Fitting an antibody to a charged and greasy helical surface

The site considered here mixes two kinds of chemistry. Acidic and basic side chains lie close together on a mostly helical surface, next to a patch of valine, leucine and isoleucine. A binder must cover the nonpolar patch while accommodating charges of both signs. The target is a protein from Amborella trichopoda containing a bifunctional inhibitor/plant lipid transfer protein/seed storage helical domain, and the binder is an antibody Fv. Nothing here rests on measured binding; every structure and effect is predicted.

The target sequence is: MAKNVVLFFTLIVLGSSIAQQTPQCQEMQREEMVRDLTPCLSYLTADVNSPDTLCCSGVQNVNAGANSRDMRQSICVCLKEVANGILNLKDDRAAALPGLCGVKLNIPISKSTDCTK

The starting design is: VH: QVQLVQSGAEVKKPGASVKVSCKASGYSIRYHPISWVRQAPGQGIEWMGWIIDENGETNYAQKVQGRVTMTTDRSTSTAYMDLRSLRSDDTAVYYCARGNARLLPDEPPNSSMDVWGQGTTVTVSS VL: DVVMTQSPLSLPVTLGQPASISCRSSQSLLHSNGKNYLNWFQQRPGQSPRRLIYKASNRSSGVPDRFSGSGSGTDFTLKISRVEAEDVGFYYCMQSLQDSATFGGGTKVEIK

Modelled complex:
């Protein structure tokens, strides 16, 4: 009885530690980020030459959520997933977008970002 | 804030047409499909179709194919559903709902439906 | 078309007790991306439908945690852990995997 309880508790703790080492994009975070950045799609795919007000409001919303290391890492994973879903994404435009919207977003909008840093 | 506001109630005779409007605010209709559903009195919800403003693509339920036209006007941020050759069994509350954001093209157009209009009652009586 | 079958059609419940609604689809709702495109909506008397659950198990923003969704493939369940008076109304499942969405027939939840 006591040995089995201790073993079970130990395995739960180890499993929890492993799970917390991998930053994740939760489904609700992803849904909100997709809504925030969808107005940017025409700029990011070069259908228009500049982001509009709705796009820049969305970029500002993403930046406002990046207020801790854990949040920045999860936002990074979300941005990577969103970037990978955009057909014909122009990488130079993704890099320029925060600056065009007056935002210092220290998380790149990129398909290949390492989100553990 | 995101809203869908629909046009007011309509009373029609059989054979007439009705055009229901759905005005979006707080977001761009270009990037979100609009789905239309209806609910007959005391009945469940029946999907009618969707429209994608970005490319004009539509998909209509088989039951209303040939009688329905869905359109958008981006300049007024408004979607429209025009149902023709009305019958008494078209009596229902008609809803618009915001569909999946077009940022992720592998997401089906109906998958979100996170924002709904208030409904438009259409009564078809002889 | 994907046929959605809900059970029960009517669900009288006692306040504070759990409630469970079943939804079955005629085809798998599991997408190749690993997600199940099954949604749950609540319609209170006289109101528009409100999304409760999307992609089988994700609560929409503002939905109380007493609501939960589960299931995969063709069999799905909505649970209310402790029914409150405000939970009275109709509940619908909807598949959103196909371009043509389909709704279940609905389940009326009422306090007995």
């Amino acid at each position: 009885m006591a040995k089995n309880v201790v073993l079970f508790f130990t395995l739960i703790v180890l499993g929890s530690s492993i799970a917390q080492q991998t930053p994740q994009c939760q489904e609700m975070q992803r849904e909100e980020m997709v809504r925030d950045l969808t107005p940017c799609l025409s700029y990011l795919t070069a259908d228009v030459n500049s982001p509009d007000t709705l796009c820049c409001s969305g970029v500002q919303n993403v930046n406002a959520g990046a207020n801790s290391r854990d949040m920045r890492q999860s936002i990074c994973v979300c941005l990577k997933e969103v970037a990978n879903g955009i057909l014909n994404l122009k990488d130079d435009r993704a890099a320029a977008l925060p600056g065009l919207c007056g935002v210092k977003l220290n998380i790149p909008i990129s398909k290949s970002t390492d989100c553990t840093k | 804030q995101v809203q869908l506001v629909q046009s007011g109630a309509e009373v029609k005779k059989p054979g007439a047409s009705v055009k229901v409007s759905c005005k979006a605010s707080g977001y761009s209709i270009r990037y979100h499909p609009i789905s239309w559903v209806r609910q007959a009195p005391g009945q469940g919800i029946e999907w009618m179709g969707w429209i994608i403003d970005e490319n004009g693509e539509t998909n209509y339920a088989q039951k209303v194919q040939g009688r329905v036209t869905m359109t958008t006007d981006r300049s007024t941020s408004t979607a429209y559903m025009d149902l023709r050759s009305l019958r008494s069994d078209d009596t229902a509350v008609y809803y618009c709902a915001r569909g999946n954001a077009r940022l992720l093209p592998d997401e089906p157009p109906n998958s979100s439906m996170d924002v709904w209009g208030q409904g438009t009652t259409v009564t078809v009586s002889s | 078309d994907v046929v959605m079958t809900q059970s029960p059609l009517s669900l009288p419940v006692t306040l504070g007790q759990p409630a469970s609604i079943s939804c079955r689809s005629s085809q798998s709702l599991l997408h190749s991306n690993g997600k199940n495109y099954l949604n749950w909506f609540q319609q209170r008397p006289g109101q528009s439908p409100r999304r409760l659950i999307y992609k089988a198990s994700n609560r929409s923003s503002g939905v109380p945690d007493r609501f939960s969704g589960s299931g995969s493939g063709t069999d799905f369940t909505l649970k209310i852990s402790r029914v409150e008076a405000e939970d009275v109304g109709f509940y619908y499942c909807m598949q959103s995997l196909q371009d043509s969405a389909t709704f279940g027939g609905g389940t009326k939840v009422e306090i007995k």

Numbering runs sequentially along each chain. Binder residues are marked HC (heavy chain) or LC (light chain), and unmarked residues belong to the target. Each design is built on, and compared with, the best one so far, called the incumbent.

At the start, HC CDR-H3 lays two leucines on the nonpolar patch around V34, and HC Y31 rests against T38 and L41. The light chain meets E27 and E31 with basic and polar side chains.

The first design, HC R30S + Y31S, alters CDR-H1, where the arginine grazes S42 and D47 and the tyrosine lies against T38 and L41. Set against the incumbent, its predicted binding is far worse. The model cannot place this variant reliably. Losing the aromatic surface is a plausible cause, but the two mutations cannot be separated.

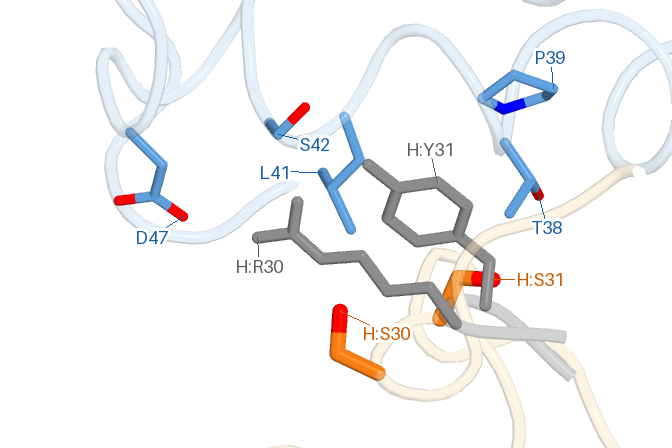
HC R30S + Y31S with target T38, P39, L41, S42 and D47; in the close-ups, old side chains are gray, new ones orange and target residues blue. Dashes in these pictures mark polar contacts in a single prediction; the description keeps to bonds found in a majority of the models.

HC R30Q changes only the arginine that brushes S42 and D47. On this target it is a probable wash, and the incumbent stays. The glutamine makes no lasting contact, which suggests that the charge at this peripheral position contributes little.

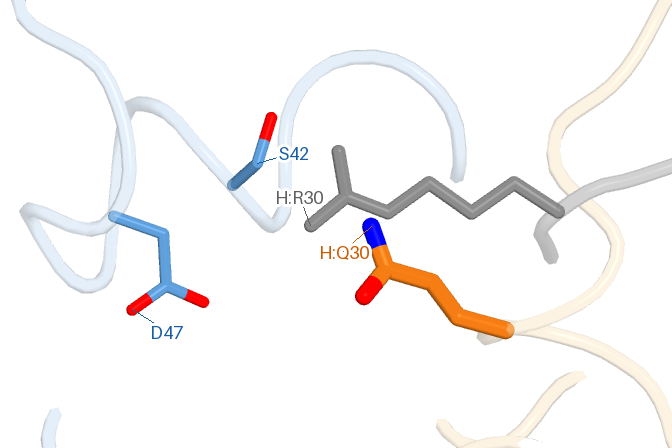
HC R30Q beside target S42 and D47.

HC E107G removes a CDR-H3 glutamate that has no steady partner on the target. For this variant the predicted affinity declines, and no dependable binding mode emerges. The contacts do not explain this, though glycine may loosen the loop, or the lost charge may act at a distance.

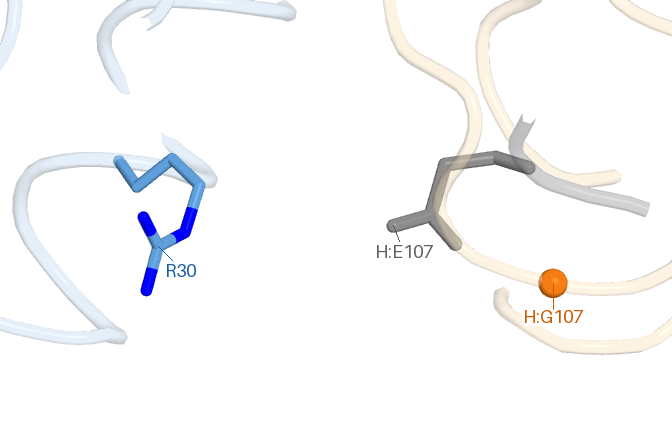
HC E107G with target R30.

HC D114Y replaces an aspartate that forms a salt bridge with target R35 while sitting near the like charge of E31. Following this mutation, modelled binding is reduced, and the placement of the antibody becomes uncertain. The salt bridge seems to be worth more than relief from the repulsion, although the ring may also be too bulky.

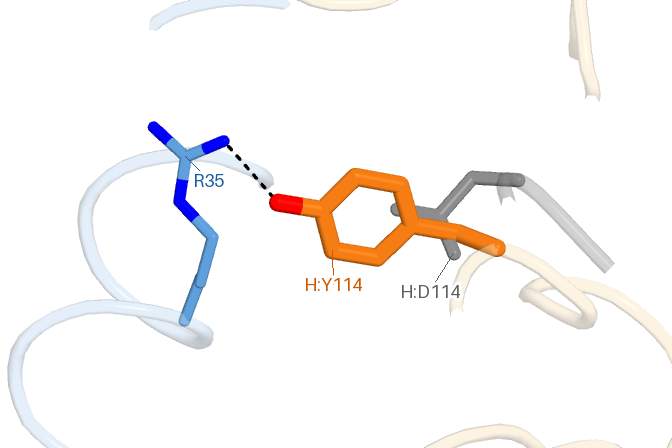
HC D114Y with target R35.

HC N100M changes a CDR-H3 asparagine with no persistent target contact. The prediction is that binding is up, and this design becomes the incumbent. The methionine lies against E31, while LC K55 loses its close fit with E27. A longer, flexible, nonpolar side chain can probably cover the aliphatic stem of the glutamate, which asparagine does not reach.

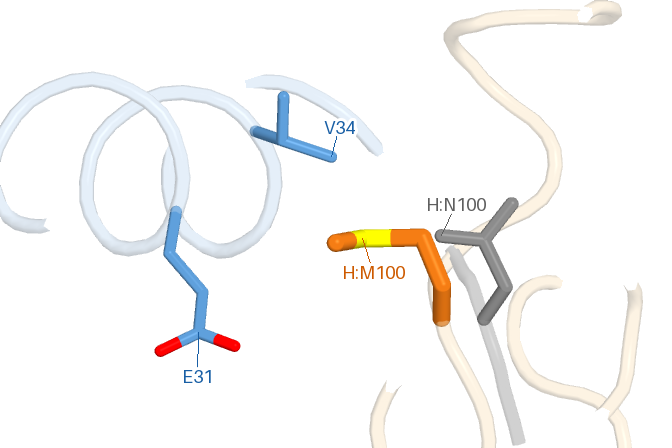
HC N100M with target E31 and V34.

HC S112G + LC S96A replaces two serines, the first in glancing contact with E31 and the second with no steady contact. Compared with the incumbent, its computed binding is better, and both mutations are carried forward. Neither new residue holds a contact with the target, but HC A101 now meets V34. The benefit may come from a small shift in CDR-H3, and it cannot be assigned to either mutation alone.

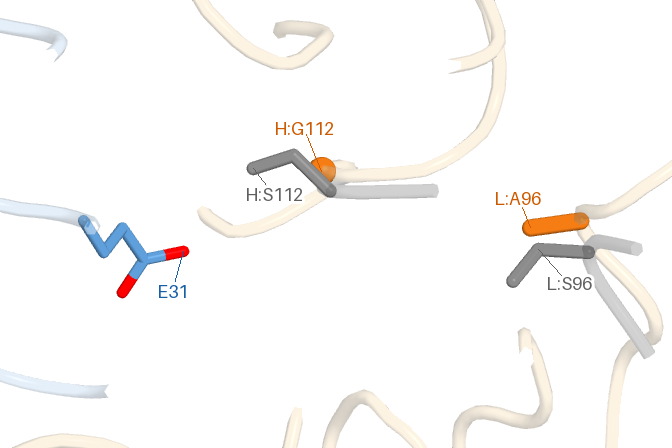
HC S112G + LC S96A, with target E31.

HC L103G removes a CDR-H3 side chain that sits among V34, L37, T38, L41 and I86, at a position whose backbone hydrogen-bonds to T38. The probable result is a severe impairment. No trustworthy complex is found. Glycine would leave the nonpolar patch uncovered and make the backbone more mobile, so this leucine appears to be an anchor.

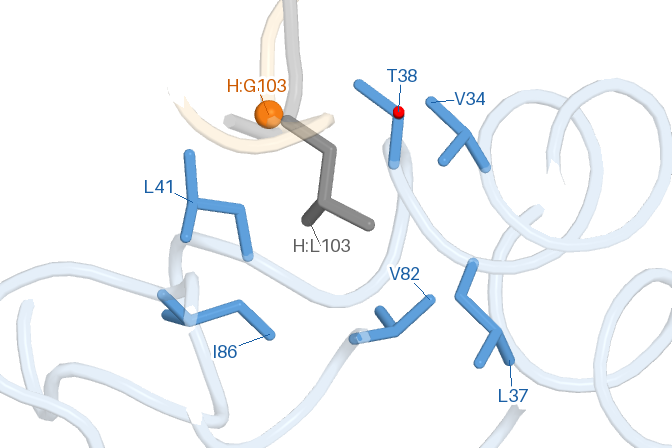
HC L103G laid onto the earlier design's pose, with target V34, L37, T38, L41, V82 and I86.

LC K35R changes a CDR-L1 lysine that pairs with E27 and lies near the positive charge of target R30. For this variant the predicted affinity improves, making it the new incumbent. The arginine keeps the salt bridge and also lies against both E27 and target R30. Elsewhere, HC E107 gains a salt bridge to target R30, and LC K55 comes near that same positive charge. The broad, flat guanidinium group probably adds contact surface without giving up charge, and the new ion pair may offset the repulsion.

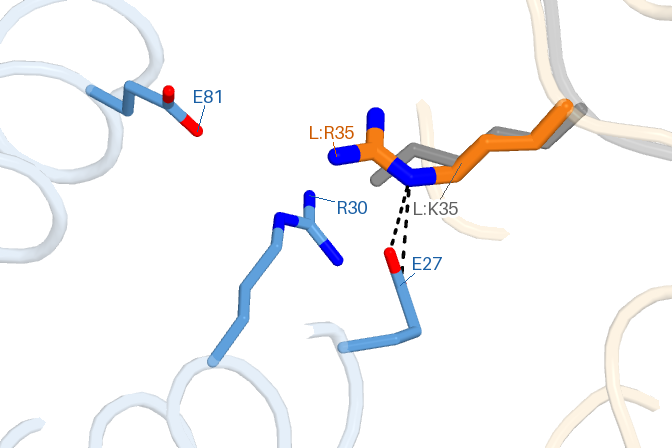
LC K35R with target E27, R30 and E81.

HC Y31V + L103M alters the tyrosine, which now touches T38 and P39, and the leucine in the nonpolar patch. Following these mutations, modelled binding is sharply reduced. The valine keeps T38 but not P39, the methionine trades L41 for V82, and HC A101 loses V34 and target R35. Both replacements are hydrophobic, so size and shape seem to matter, though the blame cannot be divided between them.

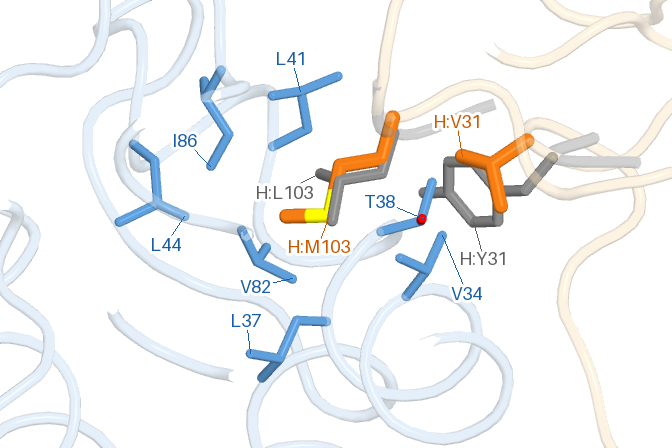
HC Y31V + L103M with target V34, L37, T38, L41, L44, V82 and I86.

HC A101R replaces an alanine nestled against V34, T38 and target R35. The computed call is that binding is far down. The model settles on no clear arrangement. An arginine probably lacks room here, and it would bring a positive charge next to target R35.

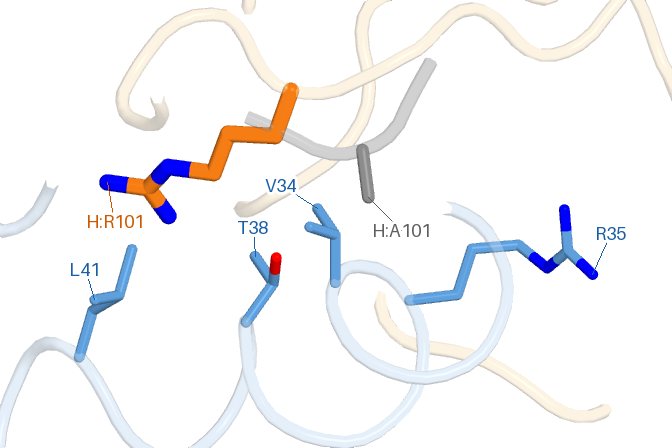
HC A101R with target V34, R35, T38 and L41.

LC R35T changes the arginine that ion-pairs with E27 and lies along target R30. Against the incumbent, its binding is predicted to be far worse. The variant cannot be positioned with confidence. Threonine is short and neutral, so it presumably supplies neither the reach nor the charge that E27 favors.

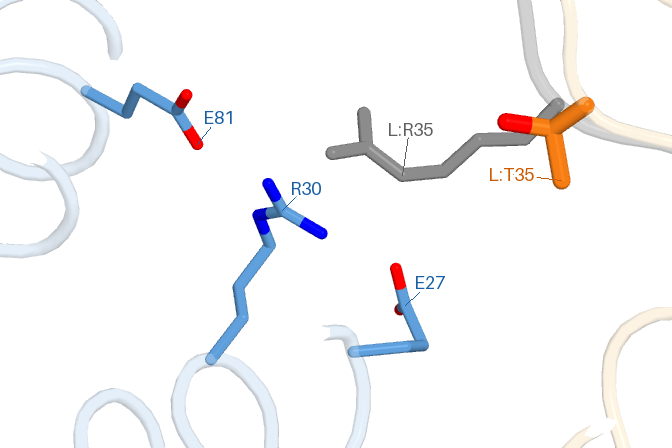
LC R35T with target E27, R30 and E81.

HC A101G + LC Y54E alters the alanine against V34, T38 and target R35, along with a framework tyrosine that covers E27 and E31 and hydrogen-bonds to the backbone of M28. On this target the pair is a probable impairment. The glycine only skims V34 and T38, and the glutamate sits near the like charge of E31. LC R35 loses its close fit with E27, and new contacts from HC L104 to V82 and from LC N58 to M28 do not compensate. Lost surface and added repulsion are both plausible causes, and neither mutation is tested alone.

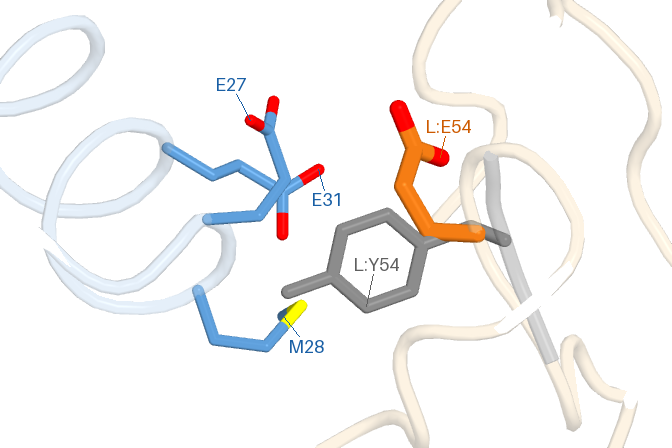
LC Y54E with target E27, M28 and E31.

HC L104P replaces a leucine that touches V34, G85 and I86. For this variant the predicted affinity declines steeply. The proline contacts target R30 instead, and the interface rearranges. HC P105 reaches G85, HC R30 pairs with D47, and HC Y31 exchanges P39 for L41, while HC A101 loses V34 and HC H32 loses target R35. Proline probably reshapes the loop while leaving part of the nonpolar patch bare.

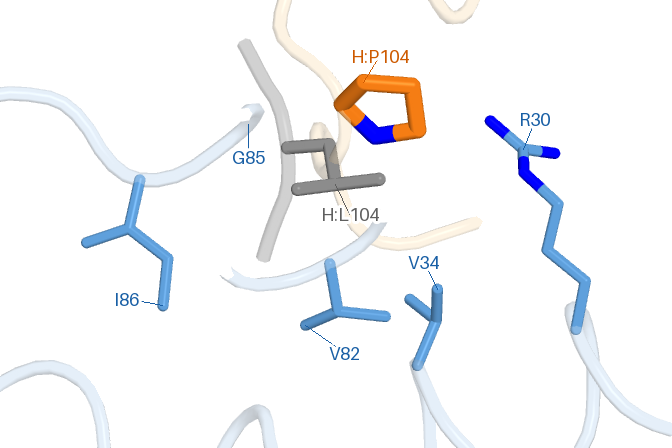
HC L104P with target R30, V34, V82, G85 and I86.

LC R35Q returns to the arginine that meets E27 and target R30. Following this mutation, expected binding is greatly reduced, with no reliable placement on the target. Glutamine is longer than threonine and can form hydrogen bonds, yet it also fares badly. Taken together, the variants suggest that this position needs a long, positively charged side chain.

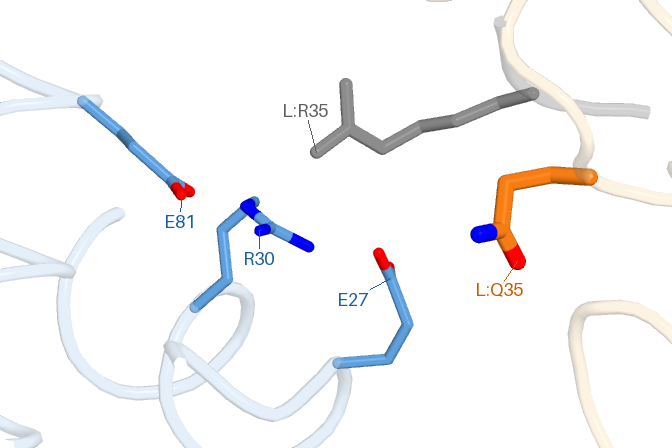
LC R35Q with target E27, R30 and E81.

The best design overall carries HC N100M + S112G and LC K35R + S96A. Its predicted binding is far better than that of the starting design, and its interface is modelled with confidence.

Its sequence is: VH: QVQLVQSGAEVKKPGASVKVSCKASGYSIRYHPISWVRQAPGQGIEWMGWIIDENGETNYAQKVQGRVTMTTDRSTSTAYMDLRSLRSDDTAVYYCARGMARLLPDEPPNSGMDVWGQGTTVTVSS VL: DVVMTQSPLSLPVTLGQPASISCRSSQSLLHSNGRNYLNWFQQRPGQSPRRLIYKASNRSSGVPDRFSGSGSGTDFTLKISRVEAEDVGFYYCMQALQDSATFGGGTKVEIK

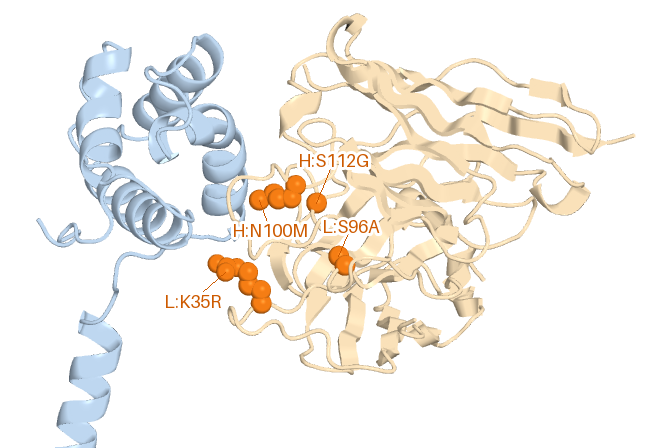
The whole final complex, with the target pale blue, the binder pale orange and the side chains that differ from the start as orange spheres.

For the nonpolar patch around V34, L37, L41 and I86, the predictions favor leucines at HC 103 and 104. Beside them they favor a small alanine at HC 101 and a methionine at HC 100 that reaches E31 and V34. The designs that keep HC Y31 and LC Y54 as tyrosines, and the one that introduces HC G112 and LC A96, fare better, but the evidence for these positions comes only from paired mutations.

For the charged surface, the predictions favor complementary partners: arginine over lysine at LC 35 for E27, glutamate at HC 107 for target R30, and aspartate at HC 114 for target R35. LC R51 and LC K55 also form salt bridges, to E31 and E27 respectively, but are untested. HC 30 tolerates glutamine. The changes predicted to hurt are glycine at HC 103, proline at HC 104, a bulky cation at HC 101, and a neutral residue at LC 35, HC 107 or HC 114. An acid at LC 54, next to E31, is also suspect.